A minibinder against a bacterial acyltransferase

The target was a bacterial acyltransferase, possibly a single domain of the enzyme, and the starting design was a 72-residue minibinder.

Target sequence: MIGENCFLDGFGGLTIGRDVLIAHNASLISEDHGFASRRVPIRRQAKTTAPIVIEDDVWIGCGARILKGVTVGRGAIVGAGSVVTTDVAPYSIVGGVPARVIEMRPDDTTAETEPGHRGAAGSD

Starting design: MNQIRITLDDGTVVVARKELDDDGRYRLTISVNGKVVAVVEDADLDEAQRRFEESYQHRFPDFYAFVLAFLA

Folding the sequences together gives this model.
């Protein structure tokens, strides 16, 4: 599902997997301008591109910005309003500007509902 | 070339492309599971986008937001 007012820029390539939720006002931007020369206005410097990959079961919070070359790993959550400049590990929760890991999603095996009873012999 | 690939929840793969051909014309395409299902060509990108919306906006109700993001 992709919410309203999203901006998806595929000039560097953009791939979105299954079961992805992209909340409204998110921007996925697979390009930017070069800025190495101080003698040329930035708007006249060539664009650089790098692919964005959103893996399966990812939640992109509203107003989040994903920048070029970022892979958001399977099952990750990107907090609302975050700016993601580097890869996001699978099942991590990141937030802020720049985005940093806040915590990991709970492991299903640690969410047992029977205290003091491990899930059957051989459970992880 | 601007290309966006999305996999829908049912596993359907949709690819949206904006490209400039050798004749200086813009081509906007949607393919579904590798089959082209929508094409618009125009020498003026803004007109191509407008014609795409006019002709196809109601054909893709399950991924309309994706189509809008493609046209942005």
């Amino acid at each position: 599902m992709i919410g309203e007012n999203c901006f998806l820029d595929g000039f560097g390539g953009l791939t979105i997997g299954r079961d992805v939720l992209i909340a409204h006002n998110a921007s996925l931007i697979s390009e930017d301008h070069g800025f190495a020369s101080r003698r040329v206005p930035i708007r006249r410097q060539a664009k650089t591109t790098a692919p964005i990959v959103i893996e399966d079961d990812v939640w992109i919070g509203c107003g989040a910005r994903i920048l070029k070359g970022v892979t958001v790993g399977r099952g990750a959550i990107v907090g609302a309003g975050s700016v993601v400049t580097t890869d996001v590990a699978p099942y991590s929760i990141v937030g802020g500007v720049p985005a940093r890991v806040i915590e990991m999603r709970p492991d299903d095996t640690t969410a047992e509902t029977e205290p003091g009873h491990r899930g059957a012999a051989g459970s992880d | 070339m601007n290309q966006i690939r999305i996999t829908l929840d049912d596993g359907t793969v949709v690819v949206a492309r904006k490209e400039l051909d050798d004749d200086g014309r813009y081509r906007l395409t949607i393919s579904v599971n590798g089959k082209v299902v929508a094409v618009v060509e125009d020498a003026d990108l803004d007109e191509a986008q407008r014609r795409f919306e006019e002709s196809y906006q109601h054909r893709f109700p399950d991924f309309y937001a994706f189509v809008l993001a493609f046209l942005a």

Nothing was tested at the bench: all structures and all effects on binding are computed predictions. Residues belong to the binder unless labelled as the target's.

The binder's first strand paired with a target strand, with backbone hydrogen bonds from R5 and T7 to target L14 and I16, and from Q3 to target G10. N2 and D9 bonded to target loops at either end. I4 and I6 lay against target L8, L14 and I16, while A65, F66 and A69 of the second helix covered target I2 and L8. Each variant was compared with its parent, the best design up to that point.

The first variant was I6A/T7I. I6 had rested on target I16, and T7 had bonded to that residue's backbone while lying against target G17 and R18. The variant came out far behind in the prediction, with no reliable placement on the target. Alanine may have left a hydrophobic gap, although T7I could also have been responsible.

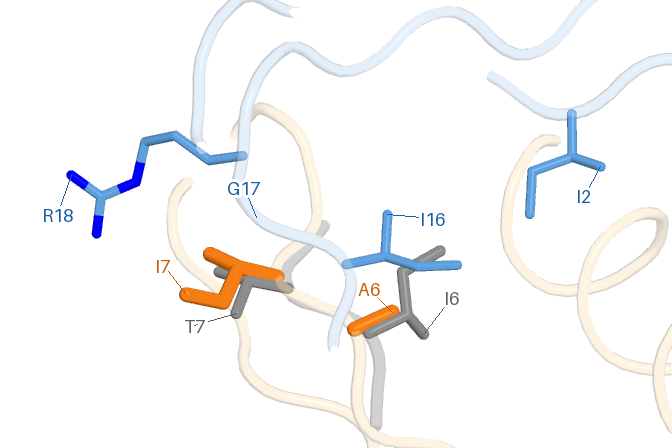
I6A/T7I near target I16, G17 and R18, with old side chains in gray, new ones in orange and target residues in blue. Throughout, dashed lines are the polar contacts of just the one model drawn; the text goes by what most predictions agree on, which may be fewer bonds.

In I4V/R5T/R25D/Q57E, I4 had touched target L8 and L14, R5 had paired with the target strand, and R25 and Q57 had made no lasting contact. The prediction put it behind, and its position was uncertain, leaving no contacts to explain the loss.

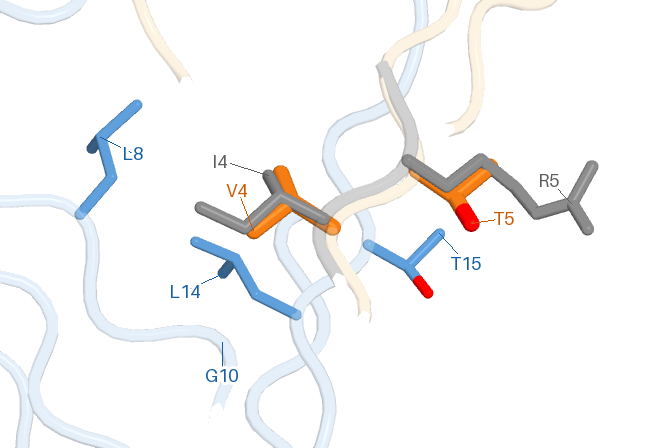
I4V and R5T with target L8, G10, L14 and T15.

Q3N/R5M changed two residues that bonded through their backbones, to target G10 and to target L14 and I16, respectively. It too fell behind, without a dependable binding mode. Asparagine's low preference for strands is one possible cause.

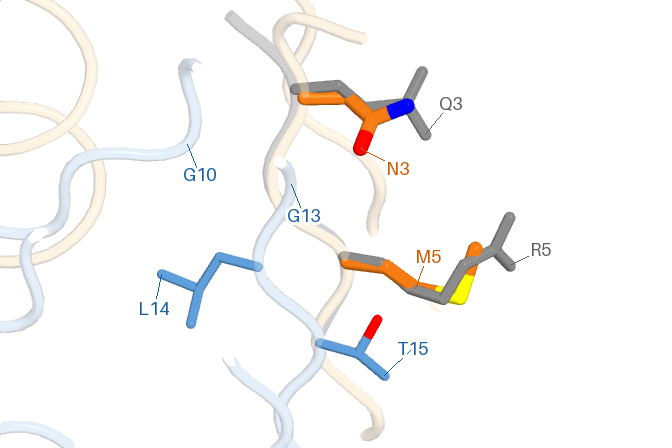
Q3N/R5M beside target G10, G13, L14 and T15.

R5L/T7E/L8K/D10S altered the strand-pairing R5 and T7, along with L8 and D10, which only grazed target R18. This variant came out behind and could not be placed with confidence. Offering a glutamate near target R18 was evidently not enough in this combination.

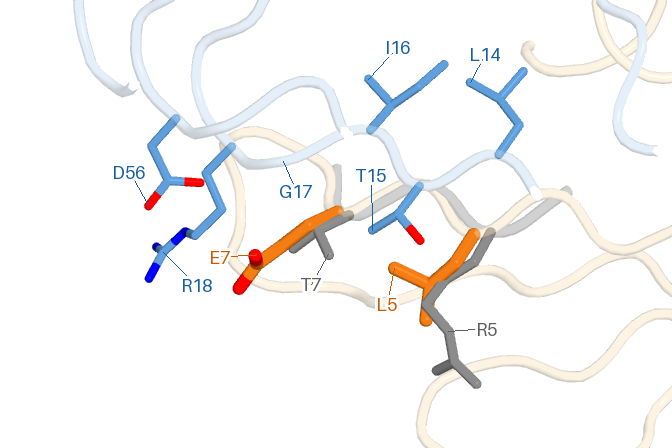
R5L and T7E along target L14 through R18.

I4K/I6V replaced the isoleucines that met target L8, L14 and I16. The result was far behind the parent, with no settled pose. Putting a charged lysine against two leucines was probably costly, though it was not tested apart from I6V.

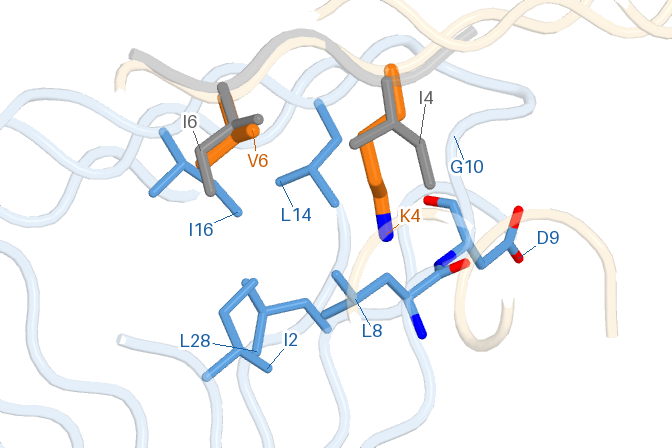
I4K/I6V laid onto the parent's pose, near target L8, L14 and I16.

Next came T7L/A69I, at the threonine beside target G17 and R18 and the alanine on target L8. It came out ahead in the prediction and became the parent. L7 kept the backbone bond and lay against target T15 and G17, while I69 reached target I2 and C6 as well as L8. F66 gained target M1 and I16, and F70 gained target L8. Broader hydrophobic cover by the helix may have outweighed the contacts lost by I4, I6 and D9.

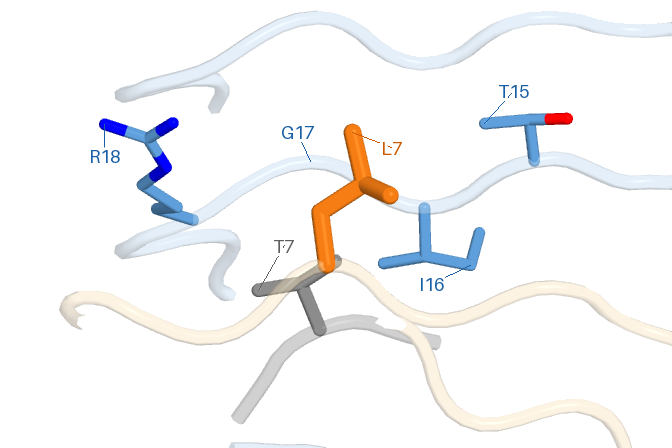
T7L with target T15, I16, G17 and R18.

R5T was then made alone. In this parent, R5 bonded to the backbone of target L14 and I16 and leaned on target T15. The variant moved ahead and was carried forward. Threonine kept all of these contacts, and N2 gained a hydrogen bond to the backbone of target F11. A short, beta-branched side chain favors strand geometry and may have steadied the pairing. The earlier loss with R5T therefore probably reflected its companions or its parent.

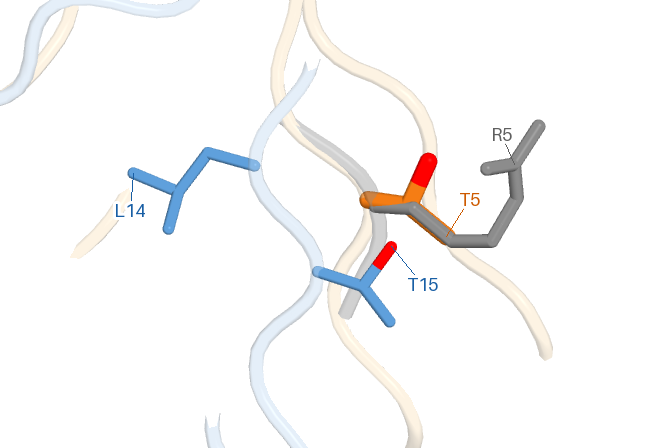
R5T next to target L14 and T15.

N2V/I6V/L8F/F66A followed. N2 had bonded to target G10 and F11, I6 had brushed target I16, L8 had bonded through its backbone to target R18, and F66 had covered target M1, I2, I16 and I22. The prediction left it far behind, with no trustworthy pose. Losing both the asparagine amide and the aromatic ring plausibly weakened two separate parts of the interface.

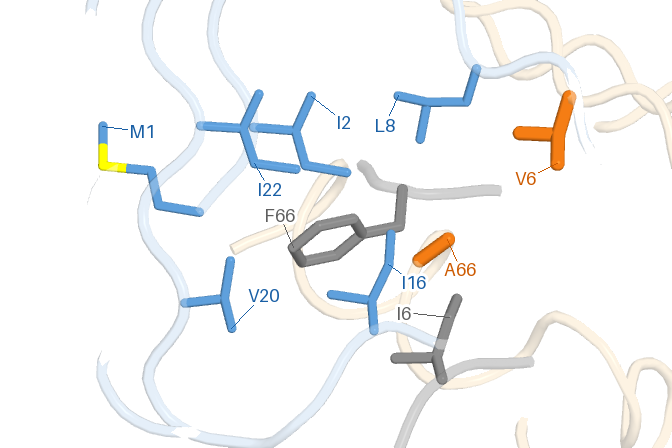
I6V and F66A among target M1, I2, L8, I16, V20 and I22.

In I4T/L7K, I4 had rested on target L14, and L7 had lain along target T15, G17 and R18. This pair finished far behind and found no consistent placement. A hydroxyl against leucine and a positive charge near arginine could each have been unfavorable.

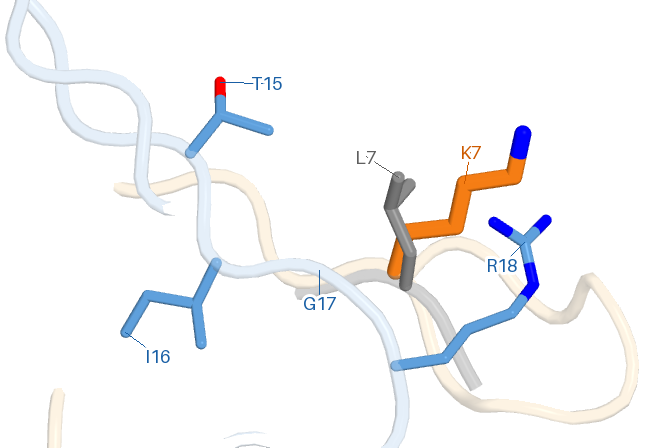
L7K laid onto the parent's pose, with target T15 through R18.

M1K changed the first residue, which only skimmed target G10 and F11. It came out far behind, and the binder shifted. K1 touched target G13 and made a backbone bond to target F11, and N2 and Q3 also gained backbone bonds. However, the N2 side chain lost its bonds to target G10 and F11, which suggests that the original arrangement suited this loop better.

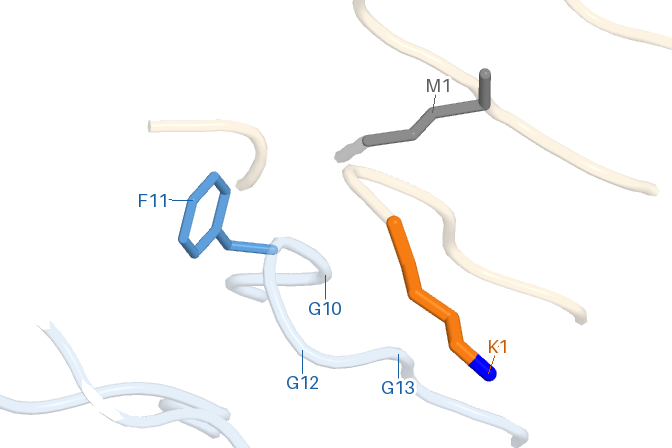
M1K by the target loop from G10 to G13.

I4V/I69A shortened the side chains touching target L14 and target I2, C6 and L8, respectively. The prediction placed it far behind. V4 still met target L14. A69 kept target C6 and L8 and gained a backbone bond to the latter, but lost target I2. F66 gave up target M1 and I16 while picking up target L8, so a less favorable seating of the helix may have been the cost.

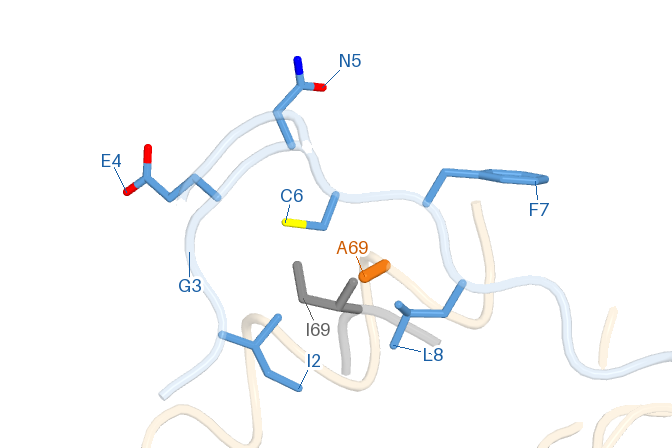
I69A beside target I2 through L8.

T5L/F66S replaced the threonine on target T15 and the ring over target M1, I2, I16 and I22. It came out behind. L5 retained the threonine's contacts, but S66 reached only target I2. Although I4 and I6 gained contact with target I16, the uncovered hydrophobic patch seems the likelier cause.

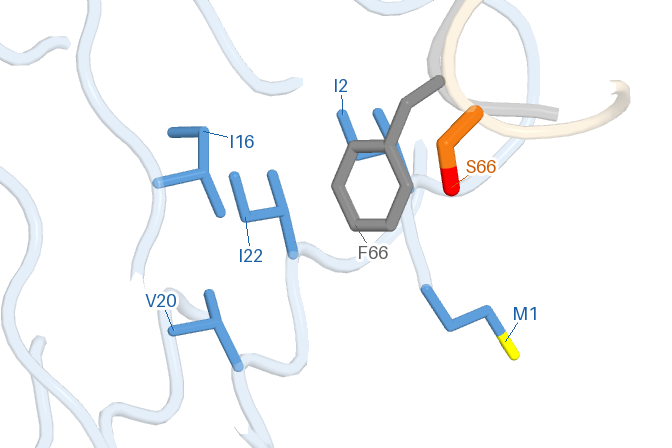
F66S with target M1, I2, I16, V20 and I22.

F66Y/I69A changed that same ring and the isoleucine on target I2, C6 and L8. This variant came out ahead and became the parent. Y66 lost target I22 but still covered target M1, I2 and I16, and it added a hydrogen bond to the backbone of target M1. A69 again bonded to target L8, and D9 regained its bond to target D19. The tyrosine hydroxyl may have secured the ring where phenylalanine had shifted in I4V/I69A, though F66Y was never tested alone.

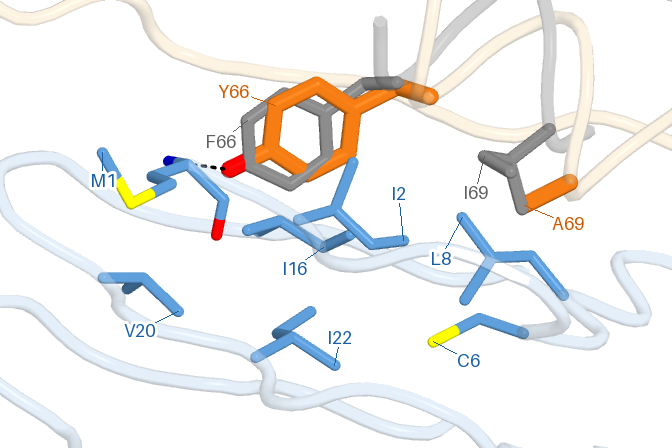
F66Y/I69A with target M1, I2, C6, L8, I16 and I22.

In D9K/A65I, D9 had bonded to the backbone of target D19 despite their like charges, and A65 had scarcely reached target I2. The variant fell far behind, with its placement unresolved. Lysine cannot accept a hydrogen bond as aspartate does, which may have mattered more than relieving the repulsion. The bulkier I65 could also have interfered.

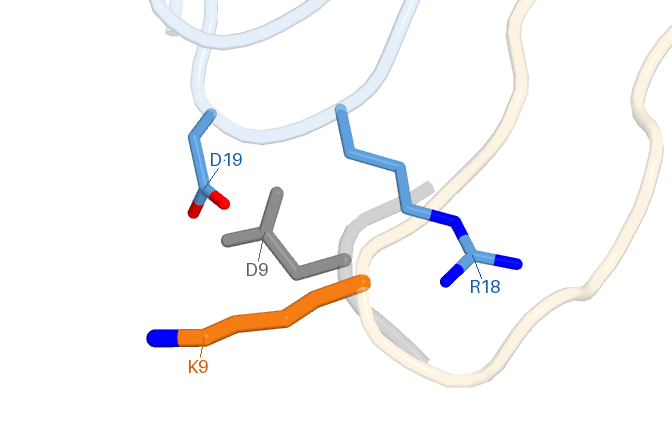
D9K laid onto the parent's pose, near target R18 and D19.

L7F/F70K replaced the leucine beside target G17 and R18 and the phenylalanine on target L8. The prediction had it far behind. F7 touched target T15 and G17, and K70 kept contact with target L8 and added a backbone bond. Yet Y66 lost its hold on target M1, and N2 lost its bond to target F11, so the pair may have unsettled both polar anchors.

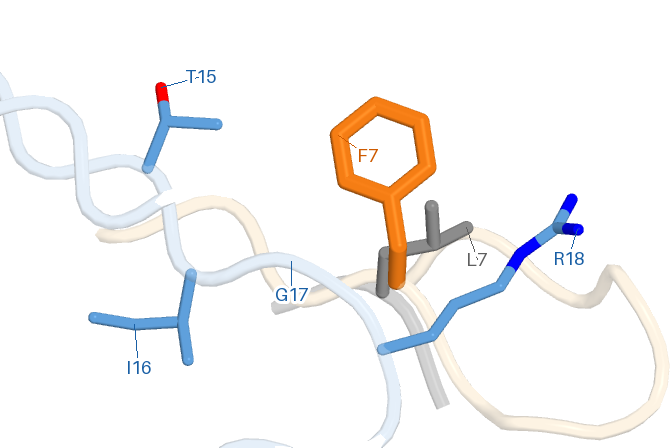
L7F with target T15, I16, G17 and R18.

L7T/A16L restored threonine beside target G17 and R18 and enlarged a second-strand residue that had no stable target contact. It came out ahead and was kept. T7 held the leucine's contacts, and L16 stayed off the interface. I4 regained target L8 and I6 regained target I16, while T5 lost target T15 and Y66 no longer rested on target M1. The strand may have seated better, through threonine's strand preference or through packing by L16 within the binder.

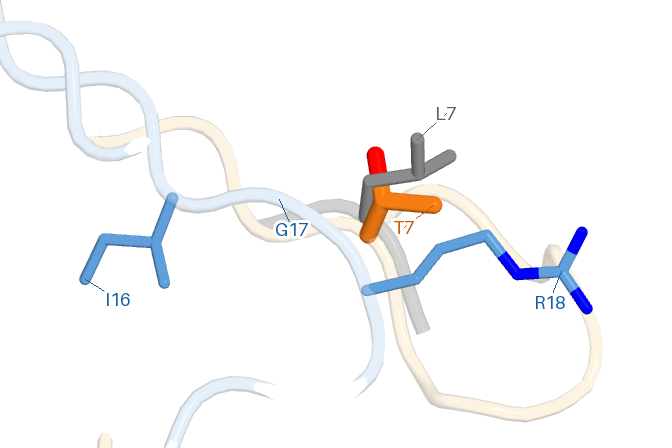
L7T beside target I16, G17 and R18.

A43P changed a loop residue with no persistent target contact. It came out level in the prediction, and the parent was retained. The proline likewise stayed clear of the target.

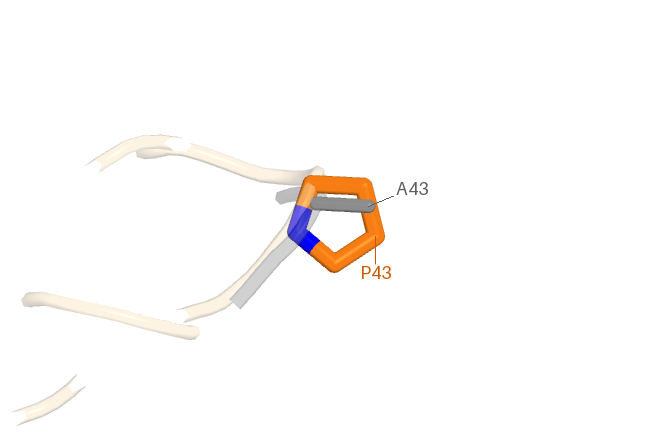
A43P, with no target residue close enough to be drawn.

In I4V/T29S/V32L/A65P, I4 had touched target L8 and L14, A65 had grazed target I2, and T29 and V32 had been off the interface in the third strand. The variant came out ahead and was adopted. V4 kept both leucine contacts, P65 still only grazed target I2, and Y66 settled back against target M1. These small changes do not explain the gain, and no single replacement can be credited.

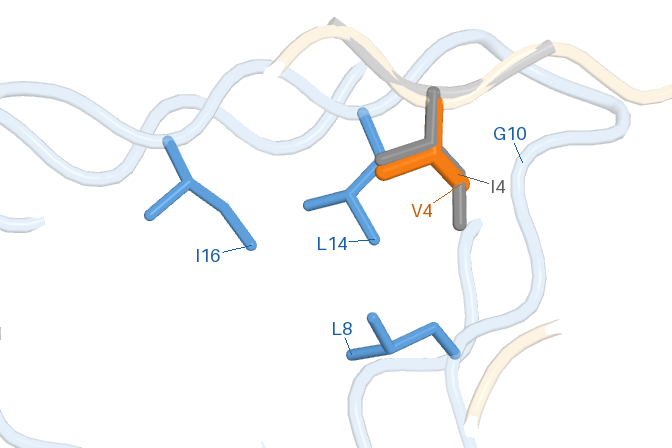
I4V with target L8, G10, L14 and I16.

That variant was the best overall, far ahead of the start in the prediction and with a confidently modelled interface. It carried I4V/R5T/A16L/T29S/V32L/A65P/F66Y, positions 7 and 69 having returned to their original residues.

Final design: MNQVTITLDDGTVVVLRKELDDDGRYRLSISLNGKVVAVVEDADLDEAQRRFEESYQHRFPDFYPYVLAFLA

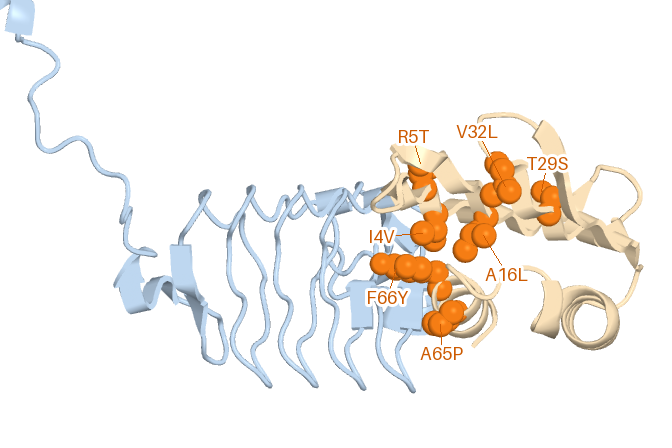
The final complex, with the target in pale blue, the binder in pale orange and side chains that differ from the start as orange spheres.

For this target, the predictions favored a binder strand paired along target L14 to I16, with a helix covering the adjacent hydrophobic patch. The strand did best with valine or isoleucine at 4, isoleucine at 6, and threonine at 5 and 7, though leucine also served at 7. Threonine at 5 was the only gain isolated by a single replacement. N2 and D9 supplied hydrogen bonds to the target backbone at either end. On the helix, the predictions favored an aromatic residue at 66, best of all a tyrosine bonding to target M1, and alongside it alanine sufficed at 69 against target C6 and L8.

The predictions disfavored lysine at position 1. They also went against polar or charged residues at 4, charged residues at 7, small residues at 6 or 66, and the removal of N2 or D9, although that evidence came only from combined replacements.